# Side-chain substitutions in a minibinder against ribosomal protein uS15

The target, uS15, is an RNA-binding protein of the small ribosomal subunit. The site considered here is largely helical, with leucine and isoleucine side chains lying among arginines, lysines and other polar residues.

Target sequence: MTMTKAKKKEVIEKVSAGPNDTGSSSSQVALLTERIQYLSKHLTNNPKDNSSKRGLSLLISKRKSLLSYLERTNKEEYQKLIKQLGLRK

Starting sequence of the 89-residue helical binder: HPLDGLSPGERLQAFLEILITTLIALILTAAGHIRRTKDEDGRRMLVNIFRDLKKSPFADDFAADIREYARAHGMPDELAAFERYYAQA

Computed backbone of the complex, before any changes:
């Protein structure tokens, strides 16, 4: 069962939306999504590449580290980002 | 989970796009905060993150996406901080 292009876009826009989500913001999100899709395709198409697998694991770990850092050092900005990026606690 | 209702392949793709987009926003926000507060421990953490990221085959594409995101969202101070710390890695 394949999610529609509209549904996928909705999820990505929810995560990527800035404070003012306008048509211009959606266009900028679409451009970043295209570049991100290229990176994602590379990671997906090279499953035997242990360097790429370790790279993905590092991204997950580094996001956690940055979230922890901001929560500890700038709670207001952390709360703002959690809300705007659709991250949940 | 915001990815509920997606096929397994669609969930992987959306997860990667969300991970990369949120990591970009976090890197820029943290870089700006570290520079403004002159947080040496934060700087070392961020430089180490960039050093690890440079090991992956998608590092150049990722850095380009960080720059595009910063320009699209009007984050010139955060972009400058990113460039400063990325060069130290």
């Amino acid at each position: 069962m394949t999610m529609t292009k509209a549904k996928k876009k909705e999820v990505i826009e929810k995560v990527s939306a800035g404070p003012n989500d306008t048509g211009s913001s959606s266009s900028q999100v679409a451009l970043l999504t295209e570049r991100i899709q290229y990176l994602s395709k590379h990671l997906t198409n090279n499953p035997k590449d242990n360097s790429s697998k370790r790279g993905l694991s590092l991204l997950i770990s580094k996001r956690k580290s940055l979230l922890s850092y901001l929560e500890r050092t700038n709670k207001e900005e952390y709360q703002k980002l959690i809300k705007q990026l659709g991250l949940r606690k | 989970h915001p990815l509920d209702g997606l096929s397994p392949g669609e969930r992987l793709q959306a997860f990667l796009e969300i991970l990369i987009t949120t990591l970009i926003a976090l890197i820029l926000t943290a870089a700006g905060h570290i520079r403004r507060t002159k947080d040496e421990d934060g700087r070392r953490m961020l430089v180490n993150i960039f050093r690890d990221l440079k090991k992956s085959p998608f590092a150049d594409d990722f850095a380009a996406d960080i720059r595009e995101y910063a320009r699209a969202h009007g984050m010139p101070d955060e972009l400058a901080a990113f460039e400063r710390y990325y060069a130290q890695a």

All structures and binding outcomes described here are computed rather than measured. Each step modifies the current lead, the best design so far, and is compared with it. Residues belong to the binder unless marked as the target's.

## 1. I18H

The substitution I18H is predicted to stabilize binding. In helix 1, I18 only grazes target R63, whereas histidine forms a hydrogen bond to the backbone of target L85. Its polar ring can engage a backbone group as isoleucine cannot, which plausibly explains the gain. This variant becomes the current lead.

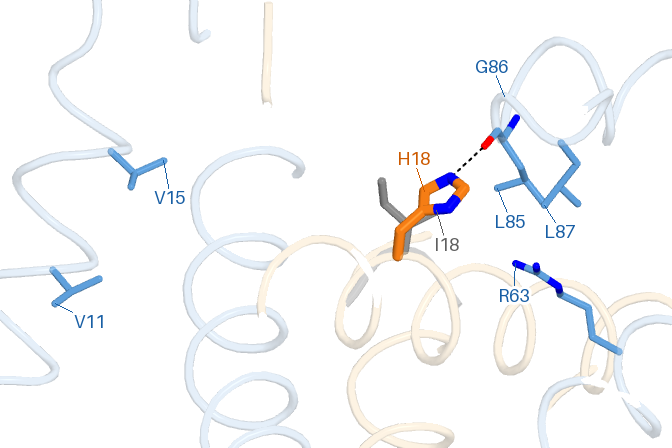
I18H near target R63, L85 and L87, with the old side chain in gray, the new one in orange and target residues in blue. The close-ups each come from a single predicted structure, whose polar contacts are dashed; a bond that most other predictions lack is treated as absent in the text.

## 2. L16A

When L16A is introduced, predicted affinity rises. L16, in helix 1, rests against target S40 and L56, and alanine keeps only the former contact. Elsewhere, the Q13 backbone gains a hydrogen bond to target S40, E17 meets that same serine, and I27 reaches target L66. The smaller side chain may let the helix settle more closely. L16A is carried forward.

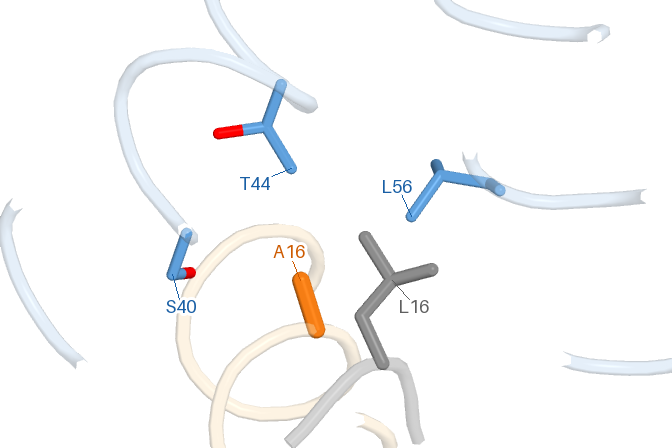
L16A beside target S40, T44 and L56.

## 3. E17Q+H18F+H73Q

For predicted binding, E17Q+H18F+H73Q is neutral. Q17 keeps target I12 and Q37 as neighbors but loses target I36 and S40. F18 gives up the hydrogen bond to target L85 and lies against target V11 and L87. In helix 3, Q73 retains histidine's bond to the backbone of target S16 and adds one to target G18. Gains and losses may cancel, and the current lead stands.

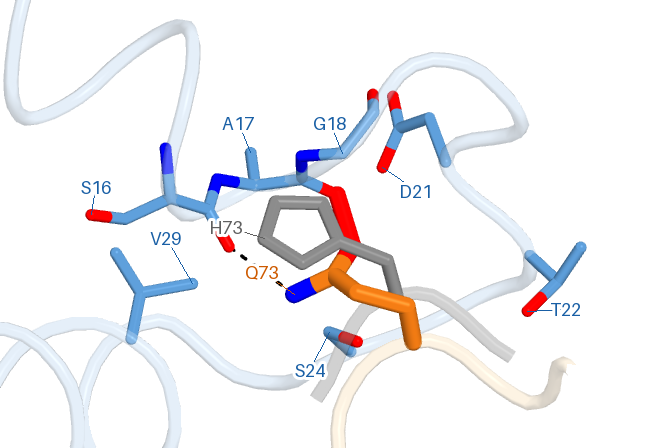
H73Q with target S16, A17, G18 and D21.

## 4. E68I

With E68I, modelled target engagement is comparable to that of the current lead. Glutamate and isoleucine at this helix 3 position both touch target L31, L32 and R35, suggesting that the charge contributes little. The D61 backbone gains a hydrogen bond to target R35, while E17 loses its packing against target S40. The variant is not adopted.

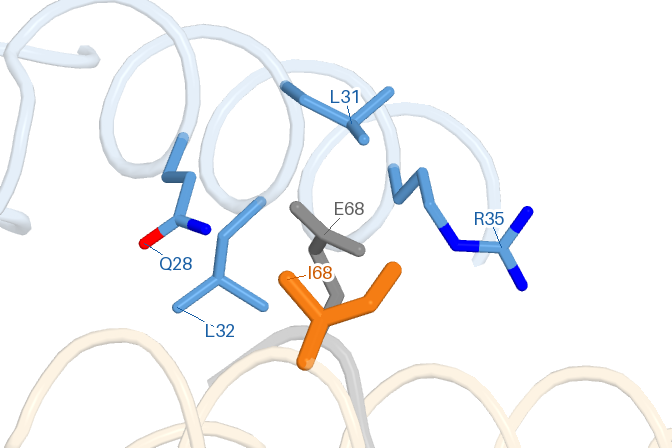
E68I against target L31, L32 and R35.

## 5. S56E

In the predictions, S56E seems binding-neutral. The loop serine scarcely reaches target L58, whereas the longer glutamate rests on it and forms a salt bridge with target R54. An ion pair may repay little more than the cost of shedding water. The current lead stays.

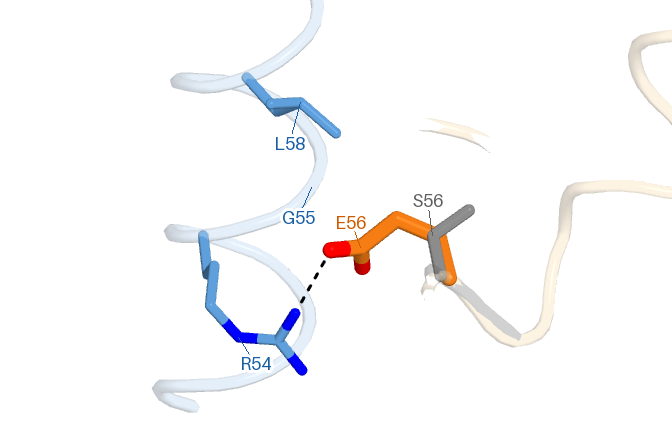
S56E near target R54, G55 and L58.

## 6. A16H+E17F+F58A

The A16H+E17F+F58A variant is severely impaired in predicted binding. In helix 3, F58 spans target L39, L43, G55 and L59, while alanine only brushes target L39. H16 adds a hydrogen bond to target S40, but the backbones at positions 13 and 17 lose theirs, and F17 lies against target I12, L32, T33 and I36.

Removing the ring at position 58 probably leaves a hydrophobic patch uncovered, and added bulk at 16 and 17 may displace helix 1. These effects cannot be separated here, and all three substitutions are discarded.

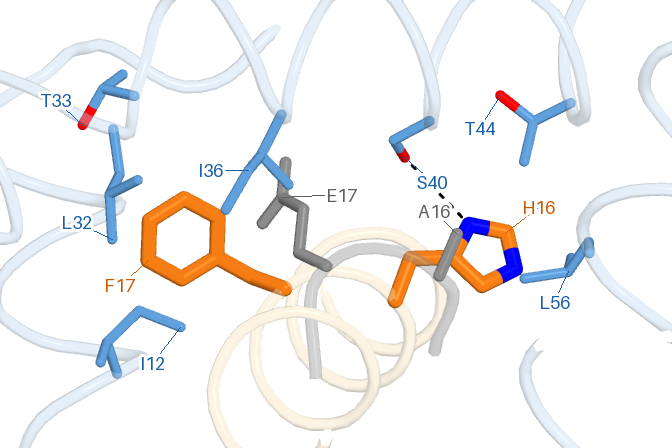
E17F and A16H with target I12, L32, T33, I36 and S40.

## 7. A64G

The computed verdict on A64G is neutral for binding. Either residue at this helix 3 position makes only glancing contact with target R35, so the methyl group appears dispensable. New hydrogen bonds from D61 and H73 bring no evident benefit, and A64 stays.

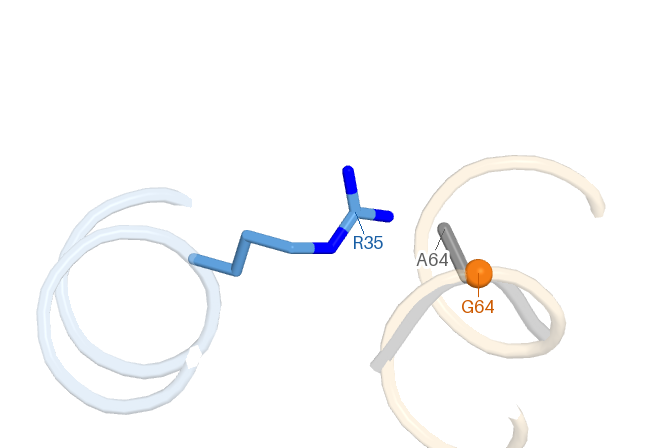
A64G beside target R35.

## 8. Q13E

When Q13E enters the binder, predicted affinity holds. Both residues, in helix 1, touch target K41 and bond to target S40 through their backbone, an interaction that needs no particular side chain. The added charge forms no salt bridge with the lysine, and Q13 is kept.

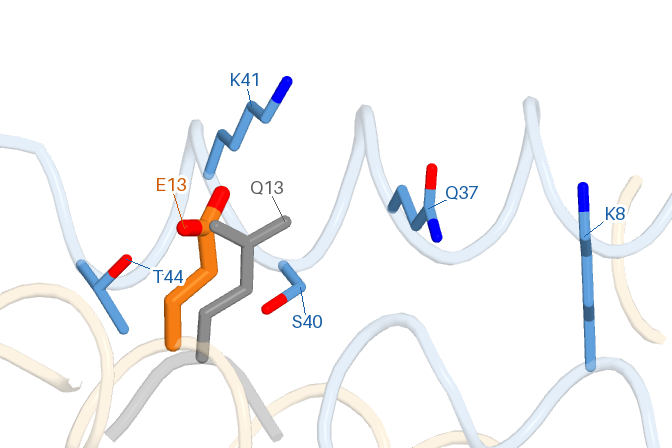
Q13E among target K8, Q37, S40, K41 and T44.

## 9. A14V

For binding to the target, A14V is expected to be neutral. Neither residue at this helix 1 position makes a persistent target contact, so the extra hydrophobic surface apparently has nothing to cover. Valine is not retained.

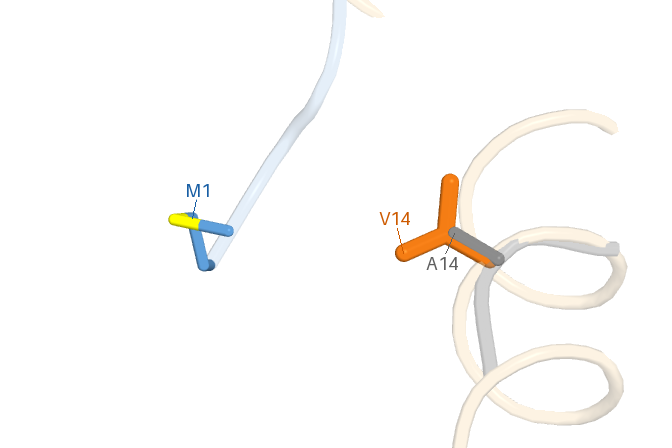
A14V shown with target M1.

## 10. H73T

H73T leaves computed engagement level with the current lead. Histidine bonds to the backbone of target S16 and touches target D21, while the shorter threonine has no lasting target contact. Those interactions therefore appear peripheral. The lead keeps H73.

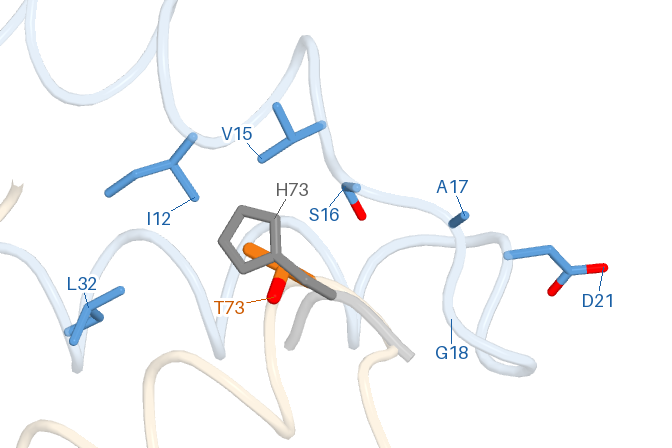
H73T near target S16, A17 and D21.

## 11. G5D

G5D seems to make no difference to predicted binding. This loop position makes no sustained contact with the target as either glycine or aspartate, which fits the outcome. The current lead is unchanged.

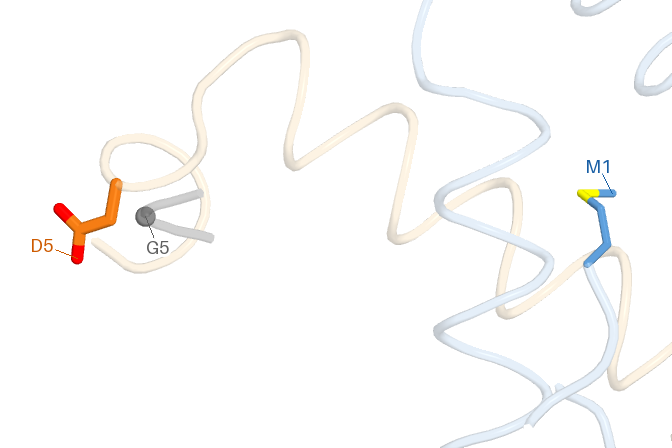
G5D shown with target M1.

## 12. S56E+E68I+A72I

In predicted binding, the S56E+E68I+A72I variant is improved. In helix 3, A72 touches target Q28 and bonds through its backbone to target S24. Isoleucine loses that bond but extends the packing to target V29 and L32. One turn away, I68 covers target L31 and L32, no longer touching target R35, while E56 again pairs with target R54.

The two isoleucines plausibly form a continuous nonpolar face. S56E and E68I are each neutral alone, but A72I is not tested separately, so the gain could stem from it or from the combination. All three enter the current lead.

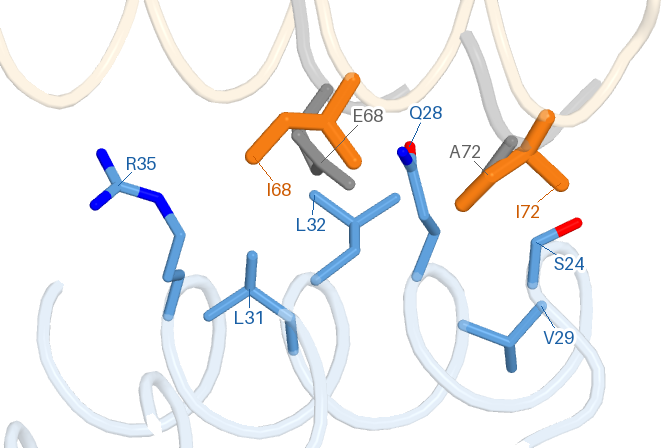
E68I and A72I against target Q28, V29, L31 and L32.

## 13. E17G+L23F+D61S

The combination E17G+L23F+D61S is computed to be neutral for binding. In helix 1, F23 adds target K62 and L66 to leucine's contacts with target L59 and R63. However, G17 surrenders most of glutamate's contact, Q13 loses hydrogen bonds, and S61 in helix 3 replaces a salt bridge to target R35 with a hydrogen bond. Broader packing may offset these losses. None is carried forward.

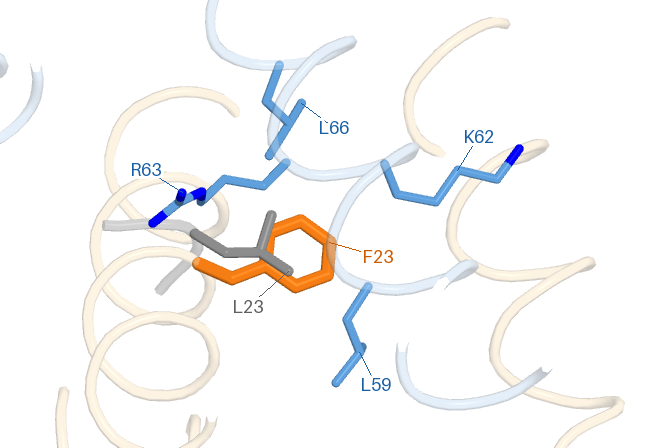
L23F among target L59, K62, R63 and L66.

## 14. R71T

With R71T in place, modelled affinity holds steady. Arginine and threonine both merely skim target Q28 from helix 3, suggesting that neither length nor charge matters much here. R71 remains.

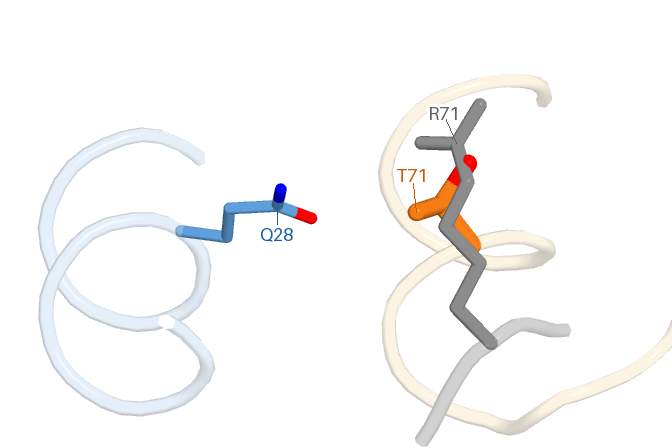
R71T beside target Q28.

## 15. Q13E+E17Q+F62L

For binding, Q13E+E17Q+F62L is predicted to be neutral. E13 still touches target K41 but loses glutamine's hydrogen bonds, while Q17 preserves the contacts of E17. In helix 3, F62 rests on target L39, whereas leucine only grazes target L59. The contacts do not explain why these losses are tolerated. The current lead stands.

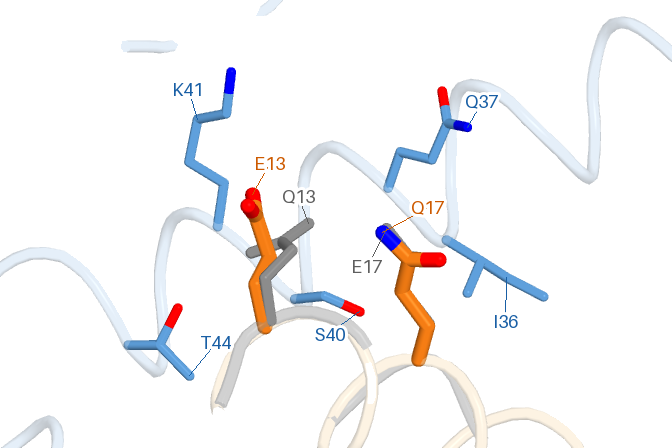
Q13E and E17Q with target I36, Q37, S40, K41 and T44.

## 16. L12F

The effect of L12F on predicted engagement is negligible. The larger ring in helix 1 keeps leucine's contact with target T44 and also reaches target L56, but neighboring Q13 loses hydrogen bonds to target S40, K41 and T44. This may be an even exchange, and L12 is kept.

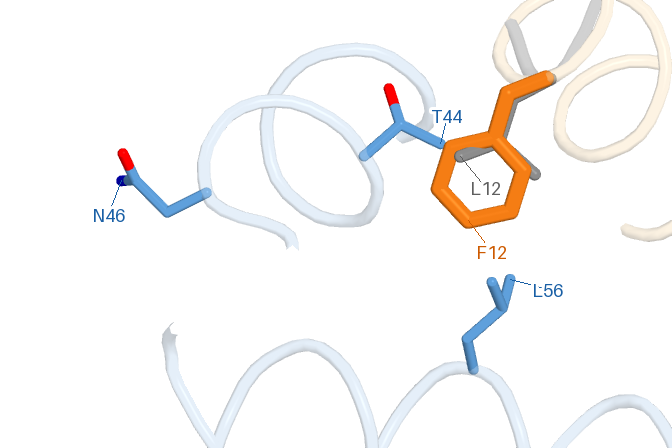
L12F near target T44, N46 and L56.

## 17. Q13E

Applied to the present lead, Q13E again seems neutral for predicted binding. Here the glutamine side chain bonds to target S40 and T44 and to the backbone of target Q37 and K41. Glutamate retains only its own backbone bond to target S40 and contact with target K41, so the side-chain network appears to contribute little. Q13 stays.

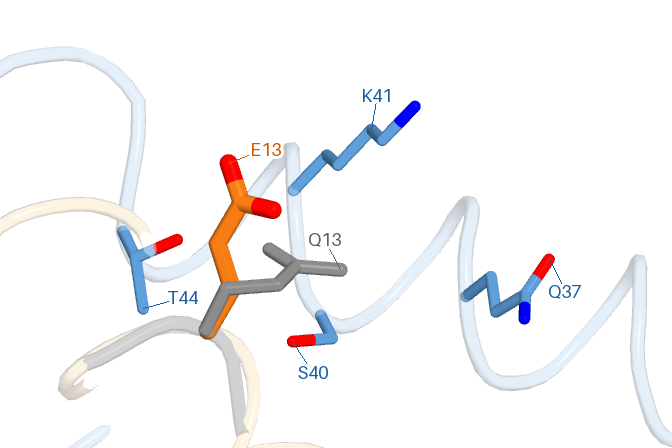
Q13E with target Q37, S40, K41 and T44.

## What the target wants from a binder

The best design overall comes from step 12 and carries L16A+I18H+S56E+E68I+A72I. Its predicted binding is far better than that of the start, and its interface is modelled with confidence.

Final sequence: HPLDGLSPGERLQAFAEHLITTLIALILTAAGHIRRTKDEDGRRMLVNIFRDLKKEPFADDFAADIRIYARIHGMPDELAAFERYYAQA

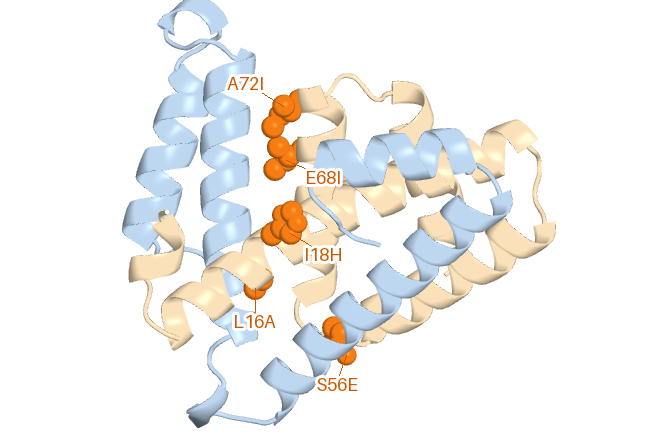
The final complex, with the target in pale blue, the binder in pale orange and side chains that differ from the start as orange spheres.

The modelled interface rests on hydrophobic side chains. F15, L19, I20, L23, L26 and F58 together cover target I36, L39, L43, L59, I60, L66 and L67. Around them, D52 pairs with target K62, E56 with target R54, and D61 and D65 with target R35. Most of these roles are inferred from contacts alone.

The predictions favor a small residue at position 16 and histidine over isoleucine at 18, where it can reach the target backbone, although phenylalanine is tolerated there in one combination. They also favor branched hydrophobic residues at 68 and 72, around target L32, together with glutamate at 56.

They disfavor combining bulky residues at 16 and 17 with loss of the aromatic ring at 58. Little is expected from substitutions at the marginal positions 5, 14, 64 and 71, and an extra salt bridge or hydrogen bond does not by itself ensure stronger predicted binding.